Scientist: The target is the phage gp6-like head-tail connector protein from Pseudoxanthomonas: MITVVDLRAFVRVIGDDLDDQLVLALTAGRAEAAAYLGRTPDEEVTDEAMGTLYLARSHFDDADADRCRQVGRLLLFPFRVGSGVGGA

The starting nanobody is: QVQLVEYGGGSVQAGGYLRLSCVASGSTSSIIATGWYRQAPGKERELVASILSGGNTGYADSVKGRFTISRDNAKNTVYLQMNSLKPEDTAVYYCAAIVLFGSPLEYWGQGTQVTVSS

Structure prediction before any mutation:
Amino acid sequence: MITVVDLRAFVRVIGDDLDDQLVLALTAGRAEAAAYLGRTPDEEVTDEAMGTLYLARSHFDDADADRCRQVGRLLLFPFRVGSGVGGA
Amino acid sequence: QVQLVEYGGGSVQAGGYLRLSCVASGSTSSIIATGWYRQAPGKERELVASILSGGNTGYADSVKGRFTISRDNAKNTVYLQMNSLKPEDTAVYYCAAIVLFGSPLEYWGQGTQVTVSS
């Protein structure tokens, strides 16, 4: 499960002064990941968690938002409902 | 730094096949995902296929069953086997790689033209 502490470290913010903004970004990133996947991301799977973190970062860091969204989507692409990633 | 070079583009008739290669060099151990994108004239660039370092693959609906992405780690190469090609597959194909702790986070090849004539 991704925490606000994980996102804070990922975007290299020191201290908790921006935690309200990070919580909003994480919430938005999770919603965007779920829409892209067609299901709730499994945050115990490393690549789904990383993809979700990049989408969350795109809602926090305006300077690289488009790049982060592209990276997040690339990581999540195999996990979309109907993508052909069968698992077993 | 990572450098990517695409190979294998060309012209084929509909129903034909091509195999694209994306050869990575430099600090390639940091790559966590590689994707093939394409951009046709007058259209936005779209993600066609991806392969993650853990082995998971994904495909756009328009290419499922026809395209296969694979990786040879010994050669630092990701392949896109394109079968049953259609005129609508005509595009410039680009590979892109994502690194975990890089700056920049993504690297792009120069692109290779694929032309499918009817």

Colleague: All structures and binding effects here are computed predictions, not experimental measurements.

Scientist: Numbering each chain sequentially, would Leu52→Phe in the binder's CDR2 make binding weaker or stronger?

Colleague: Far weaker, the predictions say. Leu52 nestles against the target's Asp47, Leu75, Pro78 and Phe79, whereas the variant has no reliable binding pose. The ring may not fit there. The starting design remains our reference, the best so far.

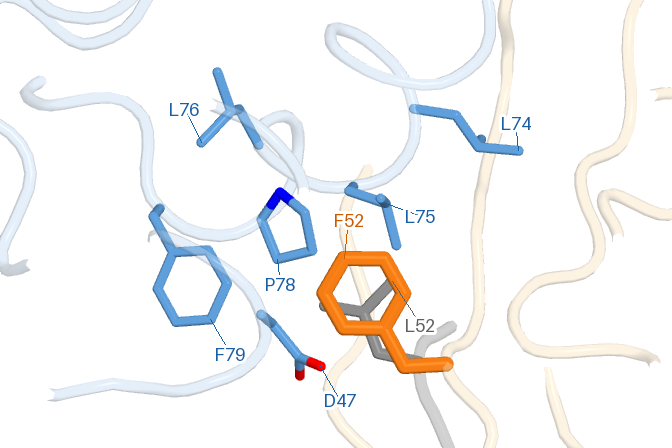
Leu52→Phe, with the old side chain gray, the new one orange, and target residues including Asp47, Leu75, Pro78 and Phe79 blue. The close-ups each come from a single predicted structure, whose polar contacts are dashed; a bond that most other predictions lack is treated as absent in the text.

Scientist: Would Gly58→Ser in CDR2 with Ile98→Tyr in CDR3 bind better or worse?

Colleague: Much worse than the reference, as modelled. Gly58 grazes target Phe77 and Pro78, and Ile98 rests on target Val71 and Leu74. Both changes add bulk, but with no dependable pose, neither can be singled out.

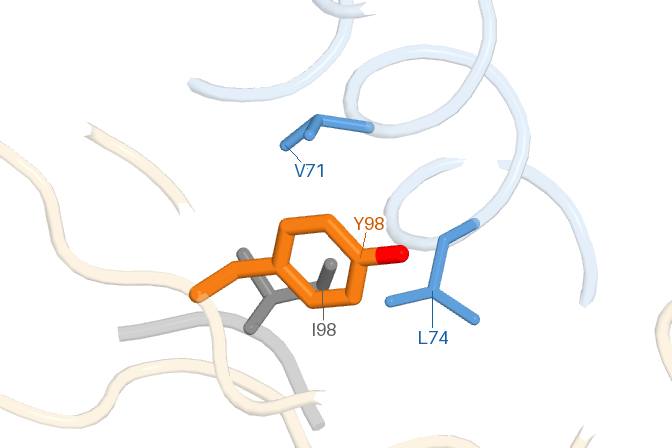
Ile98→Tyr beside target Val71 and Leu74.

Scientist: Does binding get worse or better with Gly58→Val alone?

Colleague: Far worse, most likely. Again no convincing pose emerges. Glycine has no side chain, so its light contact with target Phe77 and Pro78 may mean there is little room for one.

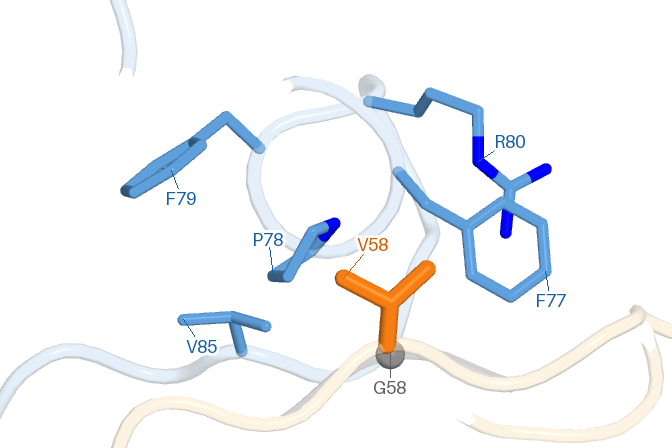
Gly58→Val laid onto the earlier design's pose, near target Phe77, Pro78 and Arg80.

Scientist: Would ordering Ala33→Phe in CDR1 with Leu105→Asn in CDR3 give me a better binder?

Colleague: Yes, a better one is predicted. Position 33 stays against target Leu74, while position 105 leaves target Tyr54 and just brushes Arg67. The pose shifts: binder Pro104 meets target Val71, and binder Glu106 hydrogen-bonds to target Gln70. Binder Ile32, Leu47 and Ile98 lose packing against target Leu75, Leu74 and Val71, respectively. The gain belongs to the pair, and both changes enter the reference.

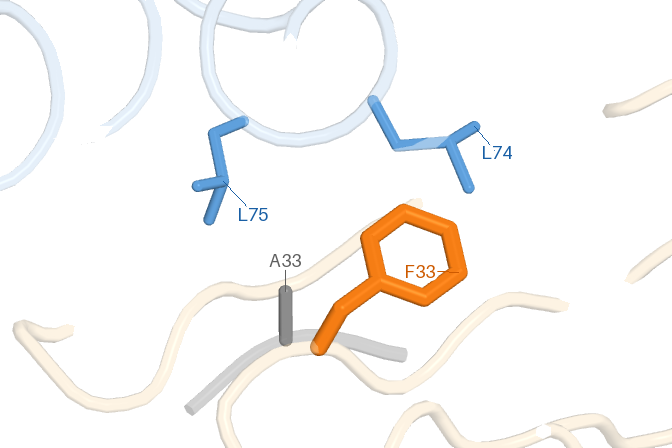
Ala33→Phe beside target Leu74 and Leu75.

Scientist: Would Thr57→Leu and Tyr59→Met in CDR2, plus Leu100→Met in CDR3, tighten or loosen the grip?

Colleague: Loosen it, by prediction. Leu57 gains packing on target Val85, and Met100 on target Tyr54. Position 59 keeps its backbone hydrogen bond to target Arg80 but loses Val85. That loss might outweigh the gains, though this trial cannot separate them.

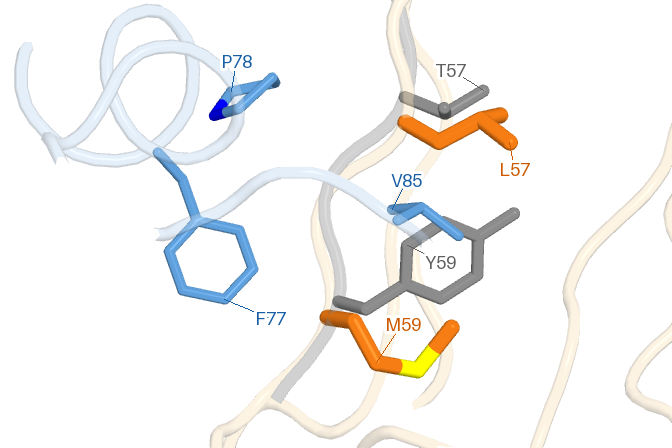
Tyr59→Met and Thr57→Leu near target Phe77, Pro78 and Val85.

Scientist: Would Ile98→Leu bind more weakly than the reference, or more strongly?

Colleague: Much more weakly, as computed. The side chain moves from target Leu74 to Val71, and binder Pro104 loses its packing on target Tyr54 and Val71. Leucine is similarly hydrophobic but branches differently, which may disturb CDR3 in this design.

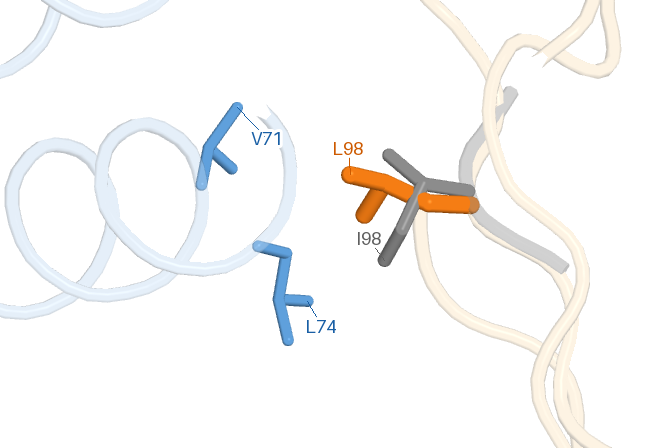
Ile98→Leu beside target Val71 and Leu74.

Scientist: Would Phe33→Ala, with Pro104→Asp and Glu106→Ser in CDR3, bind better or worse?

Colleague: Better than the reference, in the predictions. Ala33 still touches target Leu74, and Ser106 keeps the hydrogen bond to target Gln70. Pro104 lies against target Tyr54, Arg67 and Val71, with a backbone bond to Arg67, whereas Asp104 only skims Arg67. Elsewhere, binder Tyr37 gains a hydrogen bond to target Gln70, and binder Leu47 and Ile98 regain target Leu74 and Val71. The binder may sit better on that helix. All three changes carry forward.

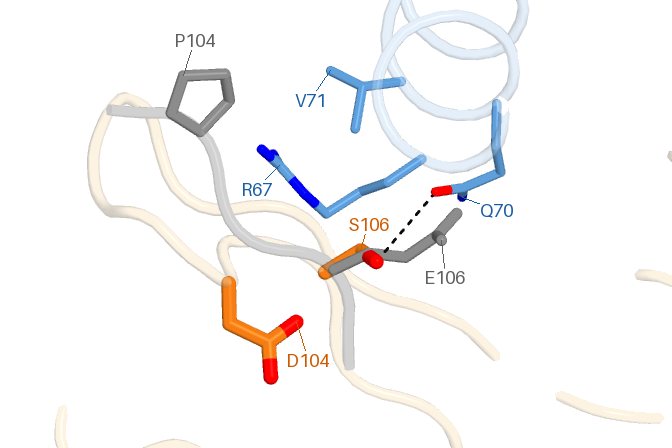
Pro104→Asp and Glu106→Ser, with the old binder laid onto the new pose, near target Arg67, Gln70 and Val71.

Scientist: Does binding get worse or better with Gly35→Ser in CDR1, Leu52→Ile and Asn105→Ser?

Colleague: Far worse is the expectation. In the reference, Gly35 grazes target Leu74, Leu52 occupies its original patch, and Asn105 now hydrogen-bonds to target Tyr54 and Arg67. The variant cannot be placed reliably, so the cause stays open.

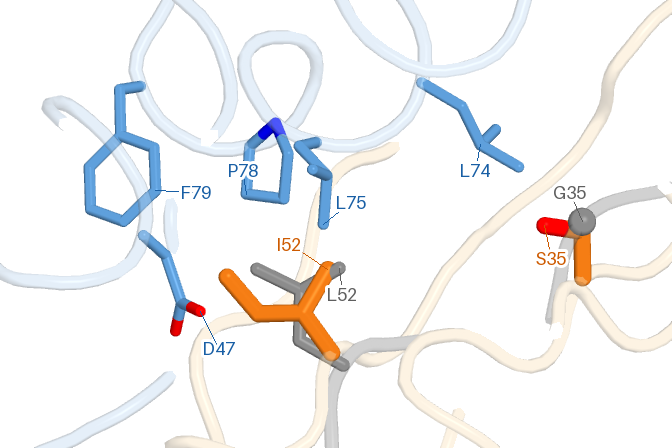
Leu52→Ile and Gly35→Ser near target Asp47, Leu74, Leu75, Pro78 and Phe79.

Scientist: Would ordering Leu52→Glu, Tyr59→Phe and, in CDR3, Ser103→Ile give me a better binder?

Colleague: No, a much worse one is predicted. Glu52 loses target Phe79 and brings a negative charge beside target Asp47, plausibly causing repulsion. Positions 59 and 103 keep their backbone bonds to target Arg80 and Arg67, but binder Tyr37 and Ser106 lose their hydrogen bonds to target Gln70. New packing, including Phe59 on target Val85, apparently does not compensate.

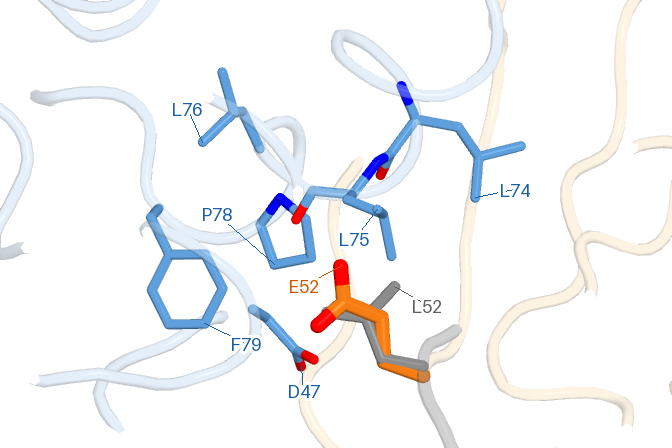
Leu52→Glu beside target Asp47, Leu75, Pro78 and Phe79.

Scientist: Would Ile32→His in CDR1 tighten or loosen the grip?

Colleague: Tighten it, as modelled. Ile32 leans on target Leu75, while histidine hydrogen-bonds to target Asp47, whose carboxylate probably welcomes a donor. Binder Leu100 now covers Leu75, and binder Phe101 reaches target Met50. This single change joins the reference.

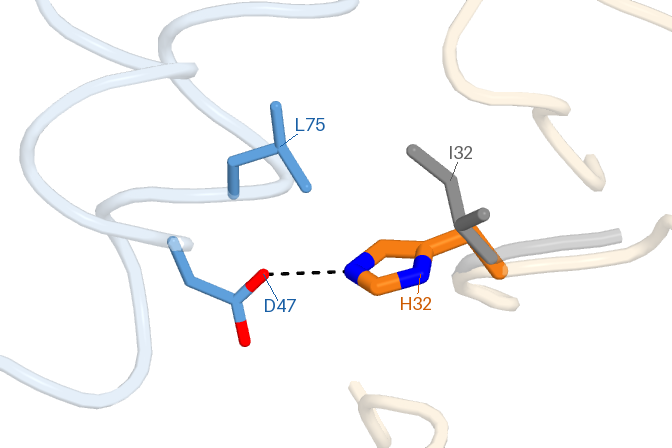
Ile32→His beside target Asp47 and Leu75.

Scientist: Would His32→Ile with Asn56→Phe in CDR2 make binding weaker or stronger?

Colleague: Weaker, by prediction. The bond to target Asp47 disappears, binder Leu100 loses target Tyr54 and Leu75, and binder Phe101 loses target Phe10. Phe56 lies on target Pro78 and Phe79 just as asparagine does. Removing the histidine could explain the result, leaving the effect of Phe56 uncertain.

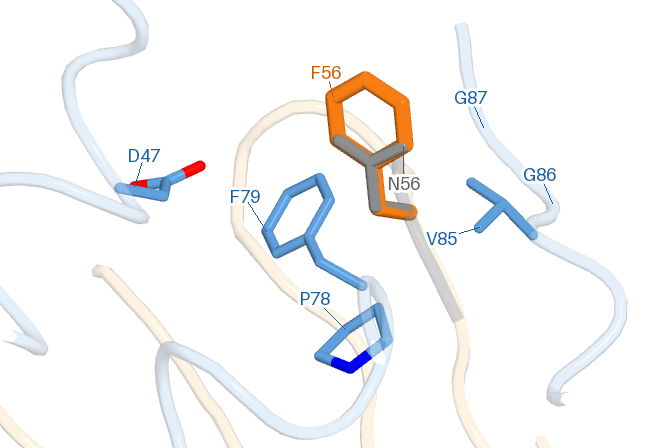
Asn56→Phe near target Pro78, Phe79 and Val85.

Scientist: Would Gly35→Asn with Leu52→Phe bind better or worse?

Colleague: Far worse than the reference, as computed. Both changes add bulk, position 35 near target Leu74 and position 52 against target Asp47, Pro78 and Phe79, and no trustworthy pose results. Phe52 alone does the same in the first trial, so this says little about Asn35.

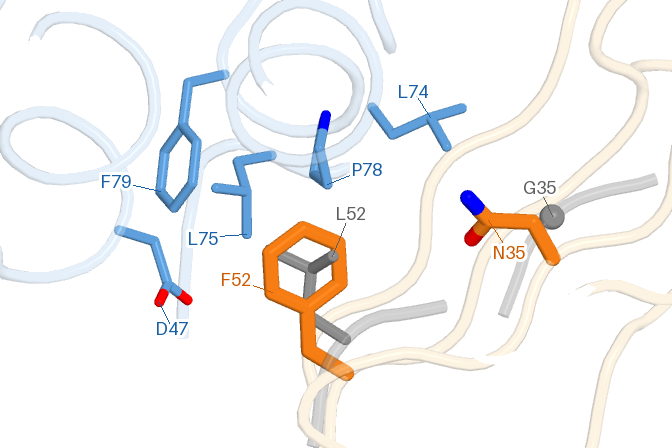
Leu52→Phe and Gly35→Asn near target Asp47, Leu74, Pro78 and Phe79.

Scientist: Does binding get worse or better with Gly35→Ser, Leu52→Met and Asn105→Ser?

Colleague: Much worse, the predictions suggest. Ser35, like glycine, hardly reaches target Leu74. Met52 keeps target Pro78 but trades Asp47 and Phe79 for Leu74. The shorter Ser105 loses the hydrogen bond to target Tyr54, and binder Lys64 comes near target Arg80, positive against positive. Any of these could contribute.

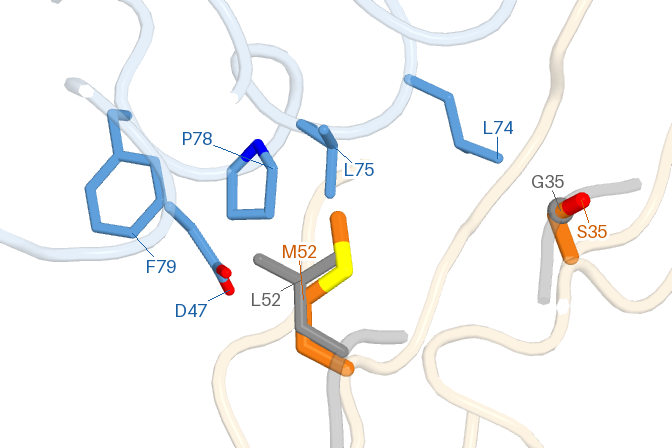
Leu52→Met and Gly35→Ser near target Asp47, Leu74, Pro78 and Phe79.

Scientist: Would ordering Gly58→Ile give me a better binder than I have now?

Colleague: No, expect a far worse one. As with serine and valine here, no credible pose remains. Glycine may allow a close approach to target Phe77 and Pro78, or a backbone shape that other residues resist.

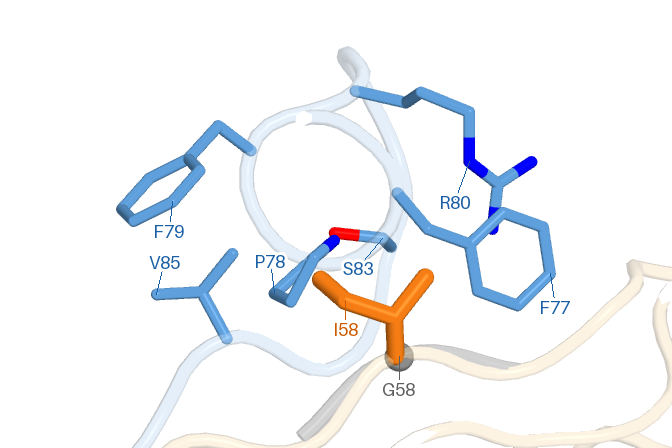
Gly58→Ile laid onto the earlier design's pose, near target Phe77, Pro78 and Arg80.

Scientist: Would Thr57→Val tighten or loosen the grip?

Colleague: Neither, as modelled. Both residues only brush target Pro78 and Gly84, with valine also skimming Ser83. Swapping a hydroxyl for a methyl seems to matter little at such a light contact. The reference keeps threonine.

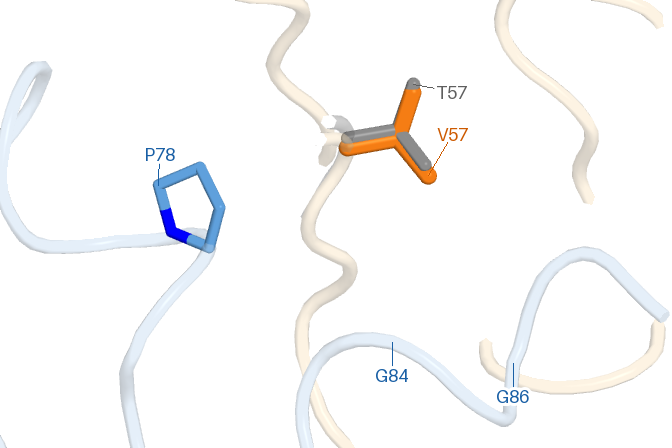
Thr57→Val near target Pro78, Gly84 and Gly86.

Scientist: Would Thr34→Tyr in CDR1, Tyr59→Gln and Leu100→Ala make binding weaker or stronger?

Colleague: Weaker is the prediction. Position 34 still scarcely meets target Leu74, and Gln59 retains the backbone bond to target Arg80. Ala100 gives up leucine's packing on target Met50 and Leu75 and its backbone bond to Tyr54. That is a plausible cause, though other contacts shift too, including loss of the bond from binder Tyr37 to target Gln70.

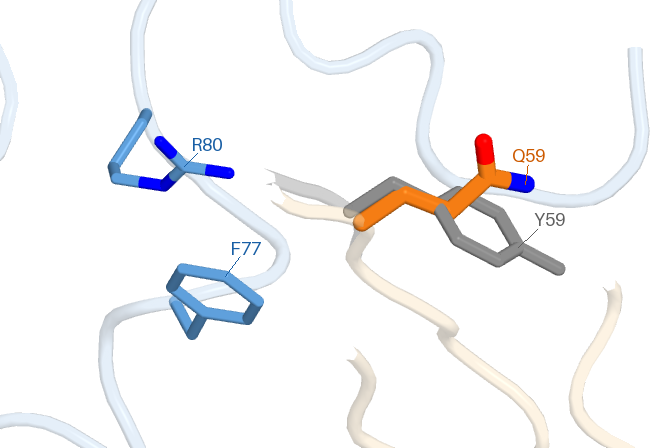
Tyr59→Gln beside target Phe77 and Arg80.

Scientist: Would Ser50→Gly in CDR2 with Ile98→Leu bind better or worse?

Colleague: Neither; the prediction is about the same, so the reference stands. Position 50 remains in faint contact with target Leu74 and Phe77. Leu98 covers target Val71, Leu74 and Leu75 as isoleucine does, and the backbone bond to target Tyr54 passes from binder Leu100 to Phe101. The contrast with the earlier Leu98 trial suggests that its effect depends on the surrounding residues.

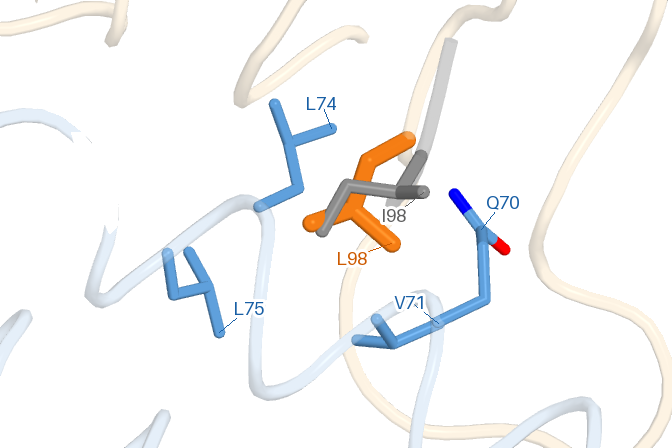
Ile98→Leu near target Gln70, Val71, Leu74 and Leu75.

Scientist: Which design comes out best overall?

Colleague: The one carrying Ile32→His, Pro104→Asp, Leu105→Asn and Glu106→Ser. It is predicted to bind far better than the start, with a confidently modelled interface: QVQLVEYGGGSVQAGGYLRLSCVASGSTSSIHATGWYRQAPGKERELVASILSGGNTGYADSVKGRFTISRDNAKNTVYLQMNSLKPEDTAVYYCAAIVLFGSDNSYWGQGTQVTVSS

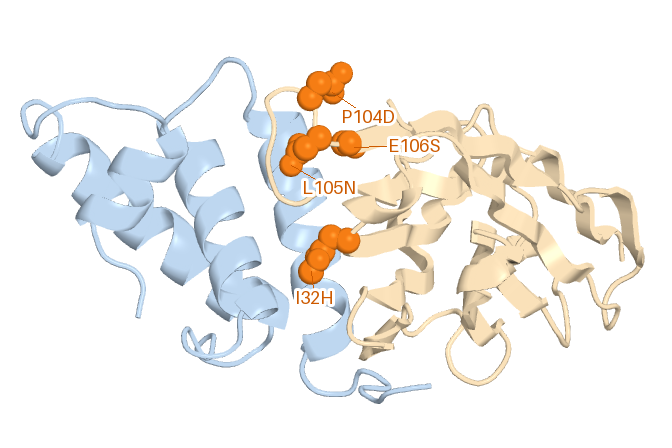
The whole final complex, with the target pale blue, the binder pale orange and side chains that differ from the start as orange spheres.

Scientist: What does this target want from a binder?

Colleague: The predictions favor hydrophobic cover for the target's helical surface from Val71 to Phe79, supplied by binder Ala33, Leu47, Leu52, Ile98 and Leu100, with Phe101 reaching target Phe10 and Met50. Polar partners surround it. Histidine at binder position 32, bonding to target Asp47, is the one gain traced to a single change. Binder Tyr37 and Ser106 bond to target Gln70, and binder Asn105 to target Tyr54, while the backbones of binder positions 59 and 103 hold target Arg80 and Arg67.

They also favor keeping the binder's Gly58 and Leu52. Every variant replacing either fares far worse, although only Val58, Ile58 and Phe52 are tried alone. Isoleucine is the safer choice at position 98. Avoid a side chain at 58, an aromatic ring at 52 and, more tentatively, trimming Leu100 or placing a negative charge beside target Asp47.